# Nanobody mutations against a MobA-like NTP transferase domain

The target is a MobA-like NTP transferase domain-containing protein from Bacteroidota, and the sequence used may represent one domain of it. The binder is a 119-residue nanobody (VHH), numbered sequentially along its chain. Each reported effect rests on a computed assessment of a predicted structure, and neither is measured.

Target sequence: MKNSETAIVILAAGSSSRLGSPKQLLHFKGKTLLQNVIDEALKVTENVIVVVGDENLEILKEIRNAEFIQNKKWETGMGSSVTEGLKFILKTFPHINQCIFSVCDQPFLTFDIFIKLIELKESSHKKIVACQYSETTGVPVLFDKKYFPELLSLYGNEGAKTLLKRFSDDVATVDFQKGSVDIDTADDYEKLEKYQI

Starting nanobody: QVQLVESGGGLVQAGGSLRLSCTASGRTINIFASAWFRQAPGKEREFLATVRWSRGSTYYMDSVKGRFTISRDKGKNTVYLQMDSLKPEDTAVYYCTAVDADDPDPLYWGQGTQVTVSS

Predicted complex (target, then binder):
């Protein structure tokens, strides 16, 4: 049964200058990186929105089974994509009471991580649930509606991760060791391709 | 420049039915989603139902699920709320909303239509 009160915002606005092409469109296991995370998110909820930058029409053409918005402010920092994504979710789906923010450059992300975030929120009574990998705490991250005002106030280079430090007493973590694997360079992608065997 | 106009409100007996309509006019709008809300005197505005324009998928709050049906006519830029088995507790001003797919920042609201359900 899909969770009708949870939204998942996939943050896909950003530069791929180190790769020379949009990393969202790189392939892993027969789909683009973006489409892989969309398909995993759709196993959890129908309320999936992709936030893209405003200049890359190739990305728009490749999105299947999910709605998207273009964030014209994407160059001002990650905070604008979080804010614009959440504003759109709340206007479109007023019944949403929690939101997960995710990225597309973690190729080993699967829907079970999203489910663990939702389940741990309920069992821990914490209102923020993040992933733990290596020495970092980060995305995917779930916020209860208690924190929507804080998310809507993000600006500049502040991302959702800023709130993890600010509200650390209300944070629980899900173990996601493979979350430390992300695609940023051509070497990263070359290593990923070897996994497809 | 975009106006949402509700119609179809009025007085109806408990157990009766009404159909509300909400039509977008003014500049052409590419609707992404549309919703119905209501507000009874002295109460907070309550979300009721939403419909996604292209796919037609819907969501209903428990208070109206099974009694109310949201639908849309894409050709007329119109969203409907069919209200059946009406109760006195459904008495309120009903508002429609729309989200523009091409300019998602504003949320458009109608002016509202009164529904009164007599016992």
């Amino acid at each position: 049964m899909k969770n009708s009160e949870t939204a998942i915002v996939i943050l896909a606005a950003g530069s791929s200058s180190r790769l020379g092409s949009p990393k969202q469109l790189l392939h892993f296991k027969g789909k683009t990186l973006l489409q892989n995370v969309i398909d995993e998110a759709l196993k959890v909820t129908e309320n999936v929105i992709v936030v893209v930058g405003d200049e890359n029409l190739e990305i728009l053409k490749e999105i299947r089974n999910a709605e998207f918005i273009q964030n014209k402010k994407w160059e001002t920092g990650m905070g604008s994509s979080v804010t614009e994504g959440l504003k759109f979710i709340l206007k479109t789906f007023p019944h949403i009471n929690q939101c997960i923010f995710s990225v597309c450059d973690q190729p080993f992300l699967t829907f079970d991580i999203f489910i663990k975030l939702i389940e741990l929120k309920e069992s821990s009574h914490k209102k923020i649930v993040a992933c733990q990998y290596s020495e970092t705490t980060g995305v995917p991250v779930l916020f209860d509606k208690k924190y929507f005002p804080e998310l809507l106030s993000l600006y500049g280079n502040e991302g959702a991760k800023t709130l993890l430090k600010r509200f650390s007493d209300d944070v629980a973590t899900v173990d996601f060791q493979k979350g430390s694997v992300d695609i940023d360079t051509a070497d990263d992608y070359e290593k990923l391709e070897k996994y497809q065997i | 420049q975009v106006q949402l106009v509700e119609s179809g409100g009025g007085l109806v007996q408990a157990g009766g039915s009404l159909r509300l309509s909400c039509t977008a006019s003014g500049r052409t709008i590419n609707i992404f989603a549309s919703a119905w809300f209501r507000q009874a005197p002295g109460k907070e505005r309550e979300f009721l139902a939403t419909v996604r324009w292209s796919r037609g998928s819907t969501y209903y709050m428990d208070s109206v699920k099974g009694r109310f049906t949201i639908s849309r006519d894409k050709g007329k830029n119109t969203v409907y709320l069919q209200m059946d088995s009406l109760k006195p507790e459904d008495t309120a001003v009903y508002y429609c909303t729309a989200v523009d797919a091409d300019d998602p920042d504003p949320l458009y609201w109608g002016q509202g239509t009164q529904v009164t359900v007599s016992s």

The starting site spans a target helix bearing Phe88, Lys91 and Thr92, the following loop from Phe93 to His95, the strand residue Glu67, and the loop residues Ser4 and Glu46. The nanobody meets it with all three complementarity-determining regions (CDRs) and with framework Phe37 and Phe47. Each design is built on and compared with the current lead, initially the starting nanobody.

## Design 1: P104I

P104I in CDR3 is predicted to be neutral. Like proline, isoleucine packs against target Phe88 and forms a backbone hydrogen bond to Lys91, and it also reaches Ile69. The position appears to accept either nonpolar residue, with no evident gain from the added contact. The current lead keeps Pro104.

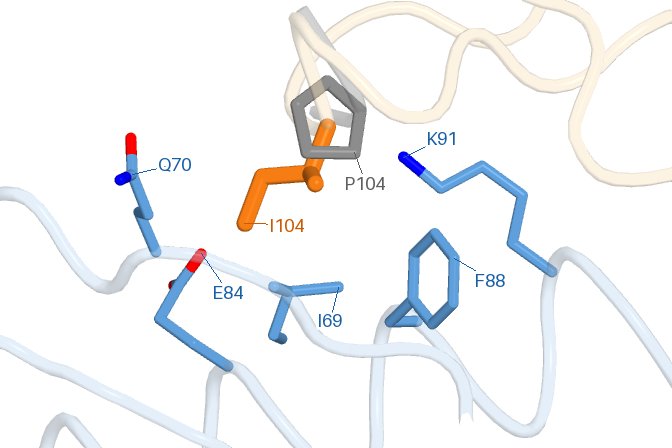
P104I near target Ile69, Phe88 and Lys91, with the old side chain in gray, the new one in orange and target residues in blue. Throughout, dashed lines are the polar contacts of just the one model drawn; some don't hold up in repeat predictions, and the text doesn't count them.

## Design 2: T50L

The CDR2 mutation T50L is expected to reduce affinity sharply. The original threonine only grazes target Thr92, and the leucine variant has no reliably predicted pose. A larger side chain may not fit here, although the contacts do not establish this. Thr50 stays.

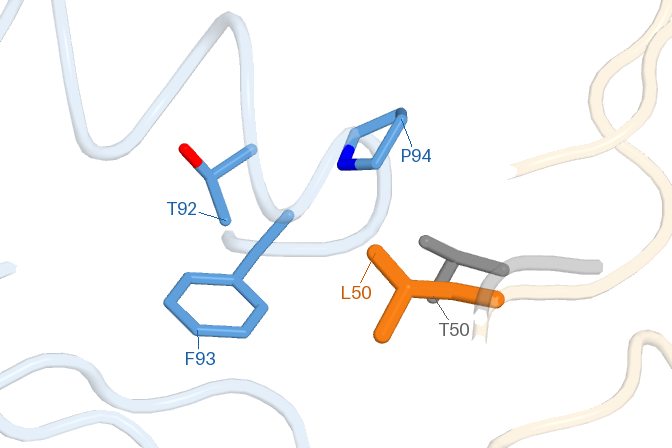
T50L beside target Thr92, Phe93 and Pro94.

## Design 3: V99W

V99W in CDR3 is predicted to be strongly deleterious. Valine rests against Phe88 and Lys91 of the target helix, whereas with tryptophan the nanobody cannot be placed with confidence. The indole ring is probably too bulky for a space that suits a compact hydrophobic group, and Val99 is retained.

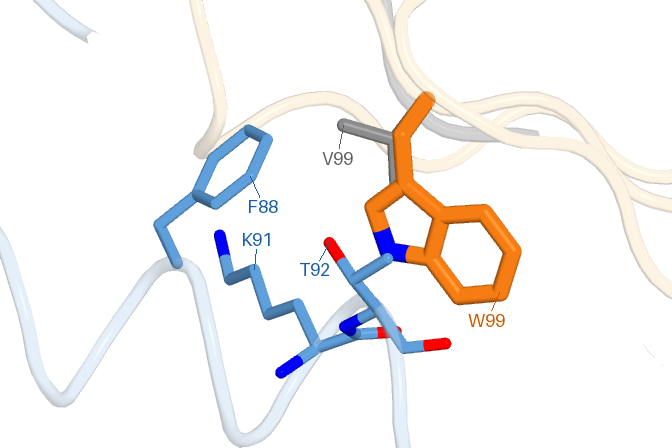
V99W with target Phe88, Lys91 and Thr92.

## Design 4: Y59V and D105E

Combining Y59V in CDR2 with D105E in CDR3 is expected to reduce affinity greatly. In the current lead, Tyr59 packs on target Ser4 and His95, while Asp105 makes a backbone hydrogen bond to Lys91 and lies near the like-charged Glu84. The variant yields no dependable pose. Valine removes an aromatic surface and glutamate extends a negative charge, but their effects cannot be separated. Neither is kept.

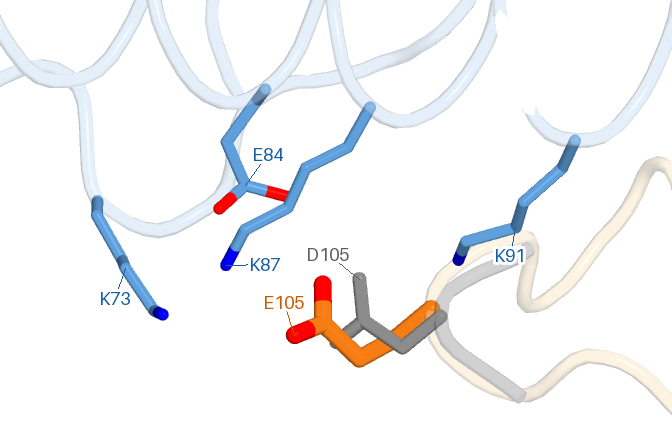
D105E with target Lys73, Glu84, Lys87 and Lys91.

## Design 5: A33Q

A33Q in CDR1 is expected to enhance affinity. Alanine makes only marginal contact with target Thr92, whereas glutamine packs on both Thr92 and Phe93. Nanobody Val99 also gains contact with Thr92. Arg52 loses its salt bridge to target Glu67, and Asp105 no longer sits close to target Glu84. The longer side chain plausibly fills space at the end of the helix. This design becomes the current lead.

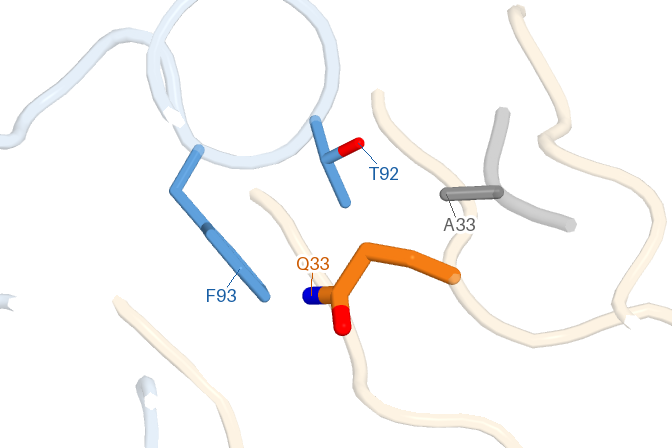
A33Q beside target Thr92 and Phe93.

## Design 6: D102V

For D102V in CDR3, the predicted effect is strongly deleterious. The aspartate has no persistent target contact, yet the valine variant lacks a credible pose. The contacts do not explain the loss, and the mutation is not adopted.

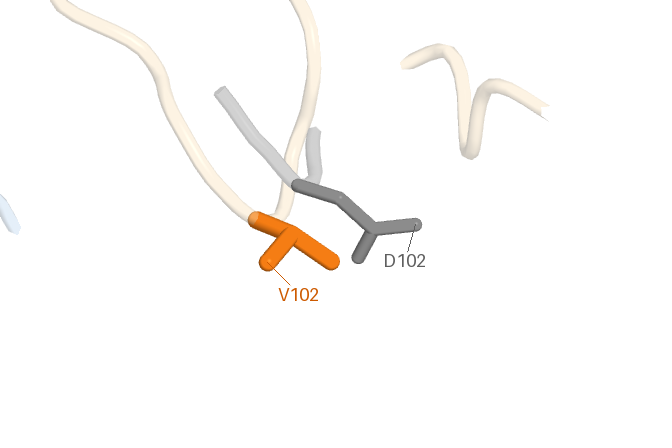
D102V, with no target residue close enough to be drawn.

## Design 7: S54T

A large reduction in affinity is expected from S54T in CDR2. The serine does not consistently touch the target, and the threonine variant's placement is uncertain. Branching could disturb the loop's shape, but no contact accounts for the result. Ser54 remains.

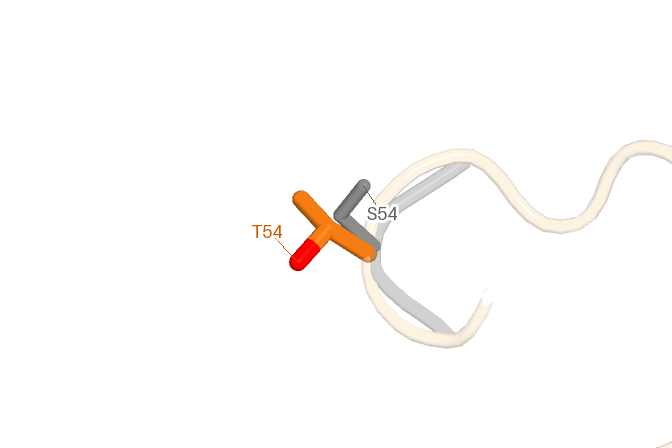
S54T, with the variant laid onto the earlier design's pose and no target residue near enough to be drawn.

## Design 8: F32T and Y59S

Together, F32T in CDR1 and Y59S in CDR2 are predicted to be highly deleterious. Phe32 packs on target Glu67, Thr92 and Phe93, while threonine contacts only Glu67, adding a hydrogen bond. In the current lead, Tyr59 packs on target Ser4, Glu5 and His95 and hydrogen bonds to Glu5. Serine retains only Ser4.

The pose shifts. Nanobody Phe47 trades target Pro94 for Ser4, Gln33 leaves Thr92, and Arg52 leaves Phe93 while forming salt bridges with Glu46 and Glu67. The new polar contacts apparently cannot offset the lost packing, although neither mutation is tested alone. Both are dropped.

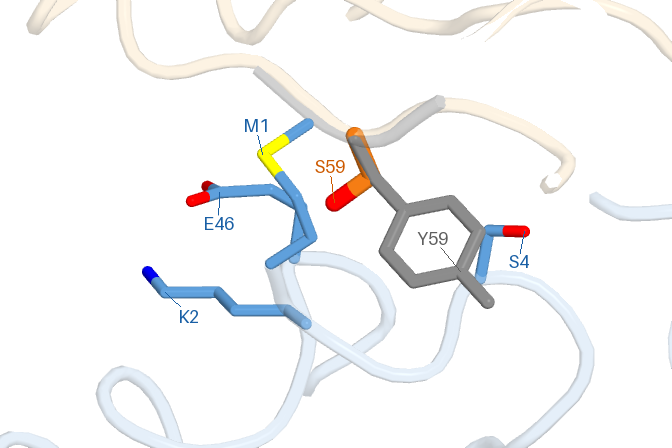
Y59S near target Met1, Lys2, Ser4 and Glu46, with the old binder laid onto the new pose.

## Design 9: R52T

R52T in CDR2 is expected to reduce affinity severely. Arginine hydrogen bonds to the backbone of target Glu46 and packs on Phe93, and the threonine variant has no well-defined pose. Threonine is probably too short to serve both loops, and it removes a positive charge beside acidic target residues. Arg52 is preserved.

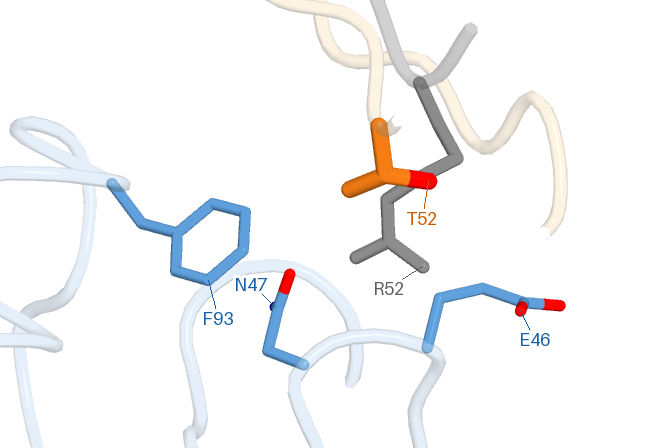
R52T with target Glu46, Asn47 and Phe93.

## Design 10: S57R

Also in CDR2, S57R is predicted to be strongly deleterious. The serine hydrogen bonds to target Glu46, while the arginine variant cannot be positioned reliably. Despite its complementary charge, arginine may be too long to replace a close hydroxyl contact. The current lead is unchanged.

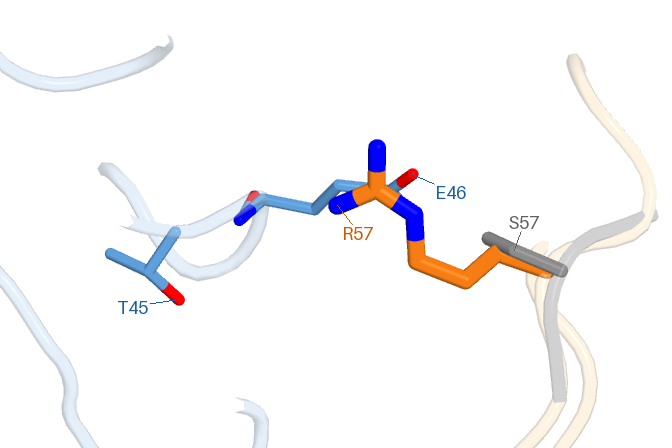
S57R near target Thr45 and Glu46, with the variant laid onto the earlier design's pose.

## Design 11: D105L and P106A

The CDR3 pair D105L and P106A is expected to reduce affinity substantially. Leucine preserves the aspartate's backbone hydrogen bond to target Lys91, and alanine, like proline, only brushes that lysine. Nanobody Pro104, however, loses its own backbone hydrogen bond to Lys91 and gains packing on Ile69. This suggests a less favorable loop conformation, which either mutation could cause. Neither is carried forward.

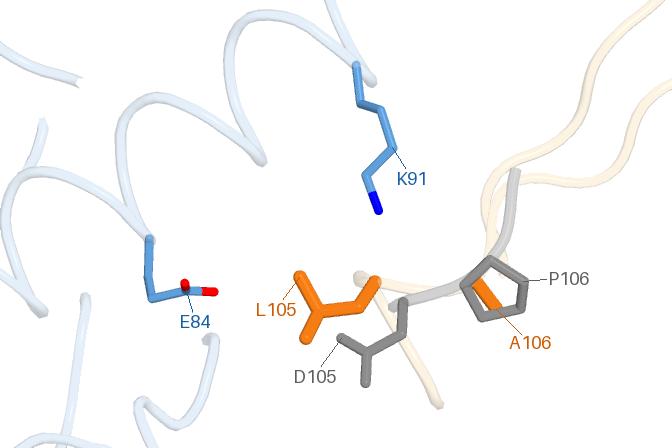
D105L and P106A with target Glu84 and Lys91.

## Design 12: L107Y

With L107Y in CDR3, the prediction is strongly deleterious. Leucine packs against target Lys91, and no trustworthy pose emerges with tyrosine. An aliphatic side chain may fit along the lysine better than a longer, rigid phenol. Leu107 stays.

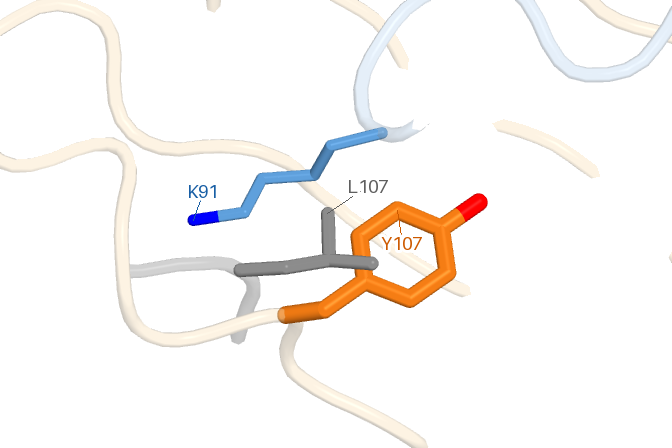
L107Y beside target Lys91.

## Design 13: W53F

W53F in CDR2 is predicted to be beneficial. Neither aromatic residue holds a stable target contact, and the only new feature is the approach of nanobody Arg55 to the like-charged target Lys2. The contacts therefore leave the gain unexplained. The design, carrying A33Q and W53F, becomes the current lead.

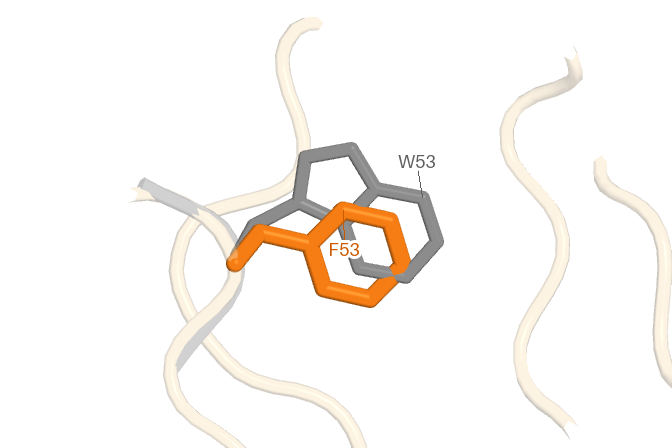
W53F, with no target residue close enough to be drawn.

## Design 14: S57A

S57A in CDR2 is expected to reduce affinity. Alanine still packs on target Glu46 but cannot form the serine's hydrogen bond. Nanobody Arg55 is no longer near target Lys2, which evidently does not compensate. Together with S57R, this suggests a preference for a small hydrogen bond donor, and Ser57 is retained.

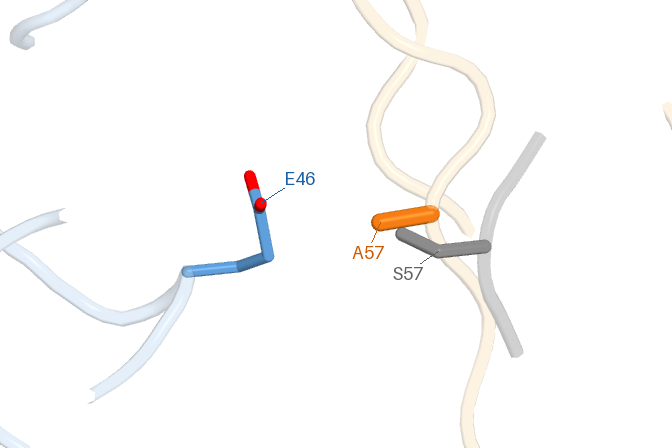
S57A beside target Glu46.

## Design 15: T28N

The CDR1 mutation T28N is predicted to be deleterious. Neither threonine nor asparagine engages the target consistently, so the contacts offer no explanation. The current lead keeps Thr28.

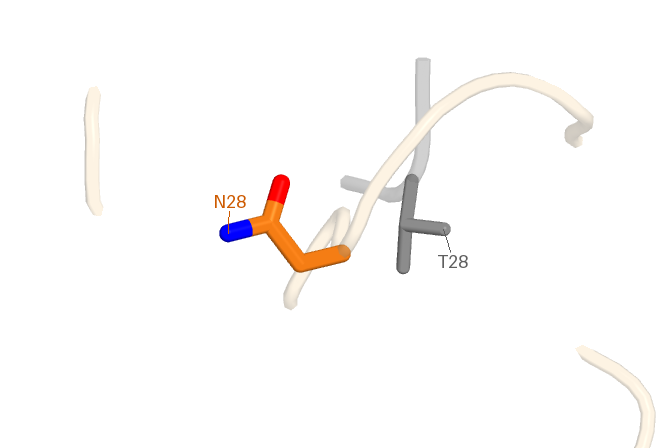
T28N, with no target residue near enough to be drawn.

## Design 16: D102V

On the lead that carries W53F, D102V in CDR3 is expected to reduce affinity, though less sharply than in design 6. Both aspartate and valine lack lasting target contacts, leaving the cause unclear. The mutation is not kept.

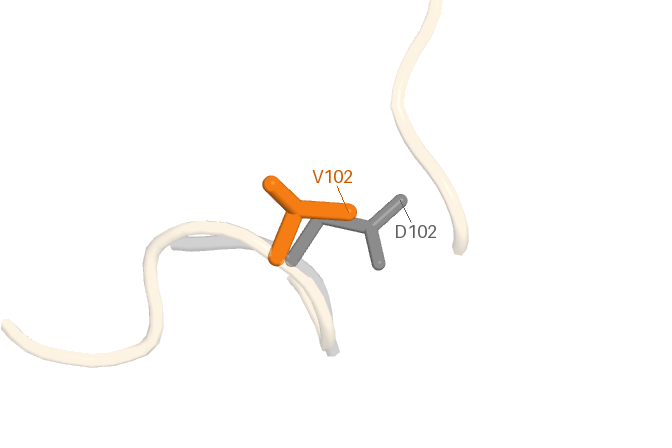
D102V, with no target residue within drawing range.

## Design 17: I31T and D102V

Pairing I31T in CDR1 with D102V in CDR3 is expected to enhance affinity. Neither original residue has a sustained target contact. In a shifted pose, Thr31 lightly touches target Phe68 and Val102 packs on Gln70. Nanobody Gln33 gains packing on target Phe88, Thr50 packs on Phe93, and Arg52 hydrogen bonds to Asn47, while Phe32 gives up Glu67, Thr92 and Phe93.

Because D102V alone is predicted to be deleterious, the benefit seems to require I31T, perhaps by allowing the new pose. I31T is not tested alone, so the valine's contribution remains unknown. Both mutations enter the current lead.

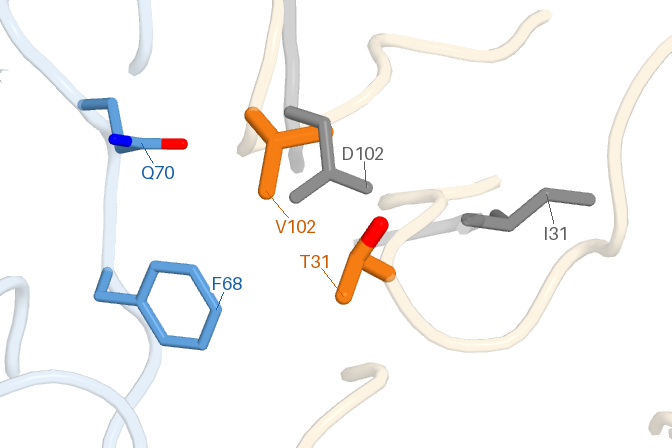
I31T and D102V near target Phe68 and Gln70, with the old binder laid onto the new pose.

## The final design

Design 17 is the best overall, carrying I31T, A33Q, W53F and D102V. Its interface is predicted with confidence, and its expected affinity is far greater than that of the starting nanobody.

Final nanobody: QVQLVESGGGLVQAGGSLRLSCTASGRTINTFQSAWFRQAPGKEREFLATVRFSRGSTYYMDSVKGRFTISRDKGKNTVYLQMDSLKPEDTAVYYCTAVDAVDPDPLYWGQGTQVTVSS

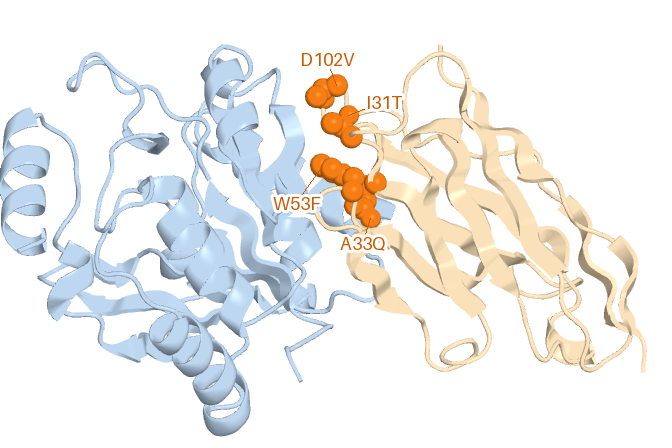
The final complex, with the target in pale blue, the binder in pale orange and side chains that differ from the start as orange spheres.

## What the predictions favor at this target

The predictions favor close packing on the target's helix and following loop, from Phe88 to His95. Nanobody Gln33 supplies reach, compact Val99 and Thr50 fit alongside it, and aromatic Phe37, Phe47 and Tyr59 cover Pro94 and His95. Target Lys91 receives aliphatic packing from Leu107 and hydrogen bonds from the backbone at positions 104 and 105. Position 104 tolerates proline or isoleucine.

Around target Glu46, the preferred nanobody residues are a long, positively charged Arg52 and a small, hydroxyl-bearing Ser57. In the final pose, Arg52 and Arg55 both form salt bridges to that glutamate. The target strand from Glu67 to Gln70 is also engaged, through packing and backbone hydrogen bonds from nanobody Phe53, Ser54 and Ala101, and packing from Val102.

The predictions argue against the bulkier replacements tried at nanobody positions 50, 57, 99 and 107, against shortening Arg52 or removing the Ser57 hydroxyl, and against the paired mutations that replace Tyr59 or Pro106. Residues without direct contacts also warrant care: S54T and T28N are disfavored, and D102V is favored only in the company of I31T.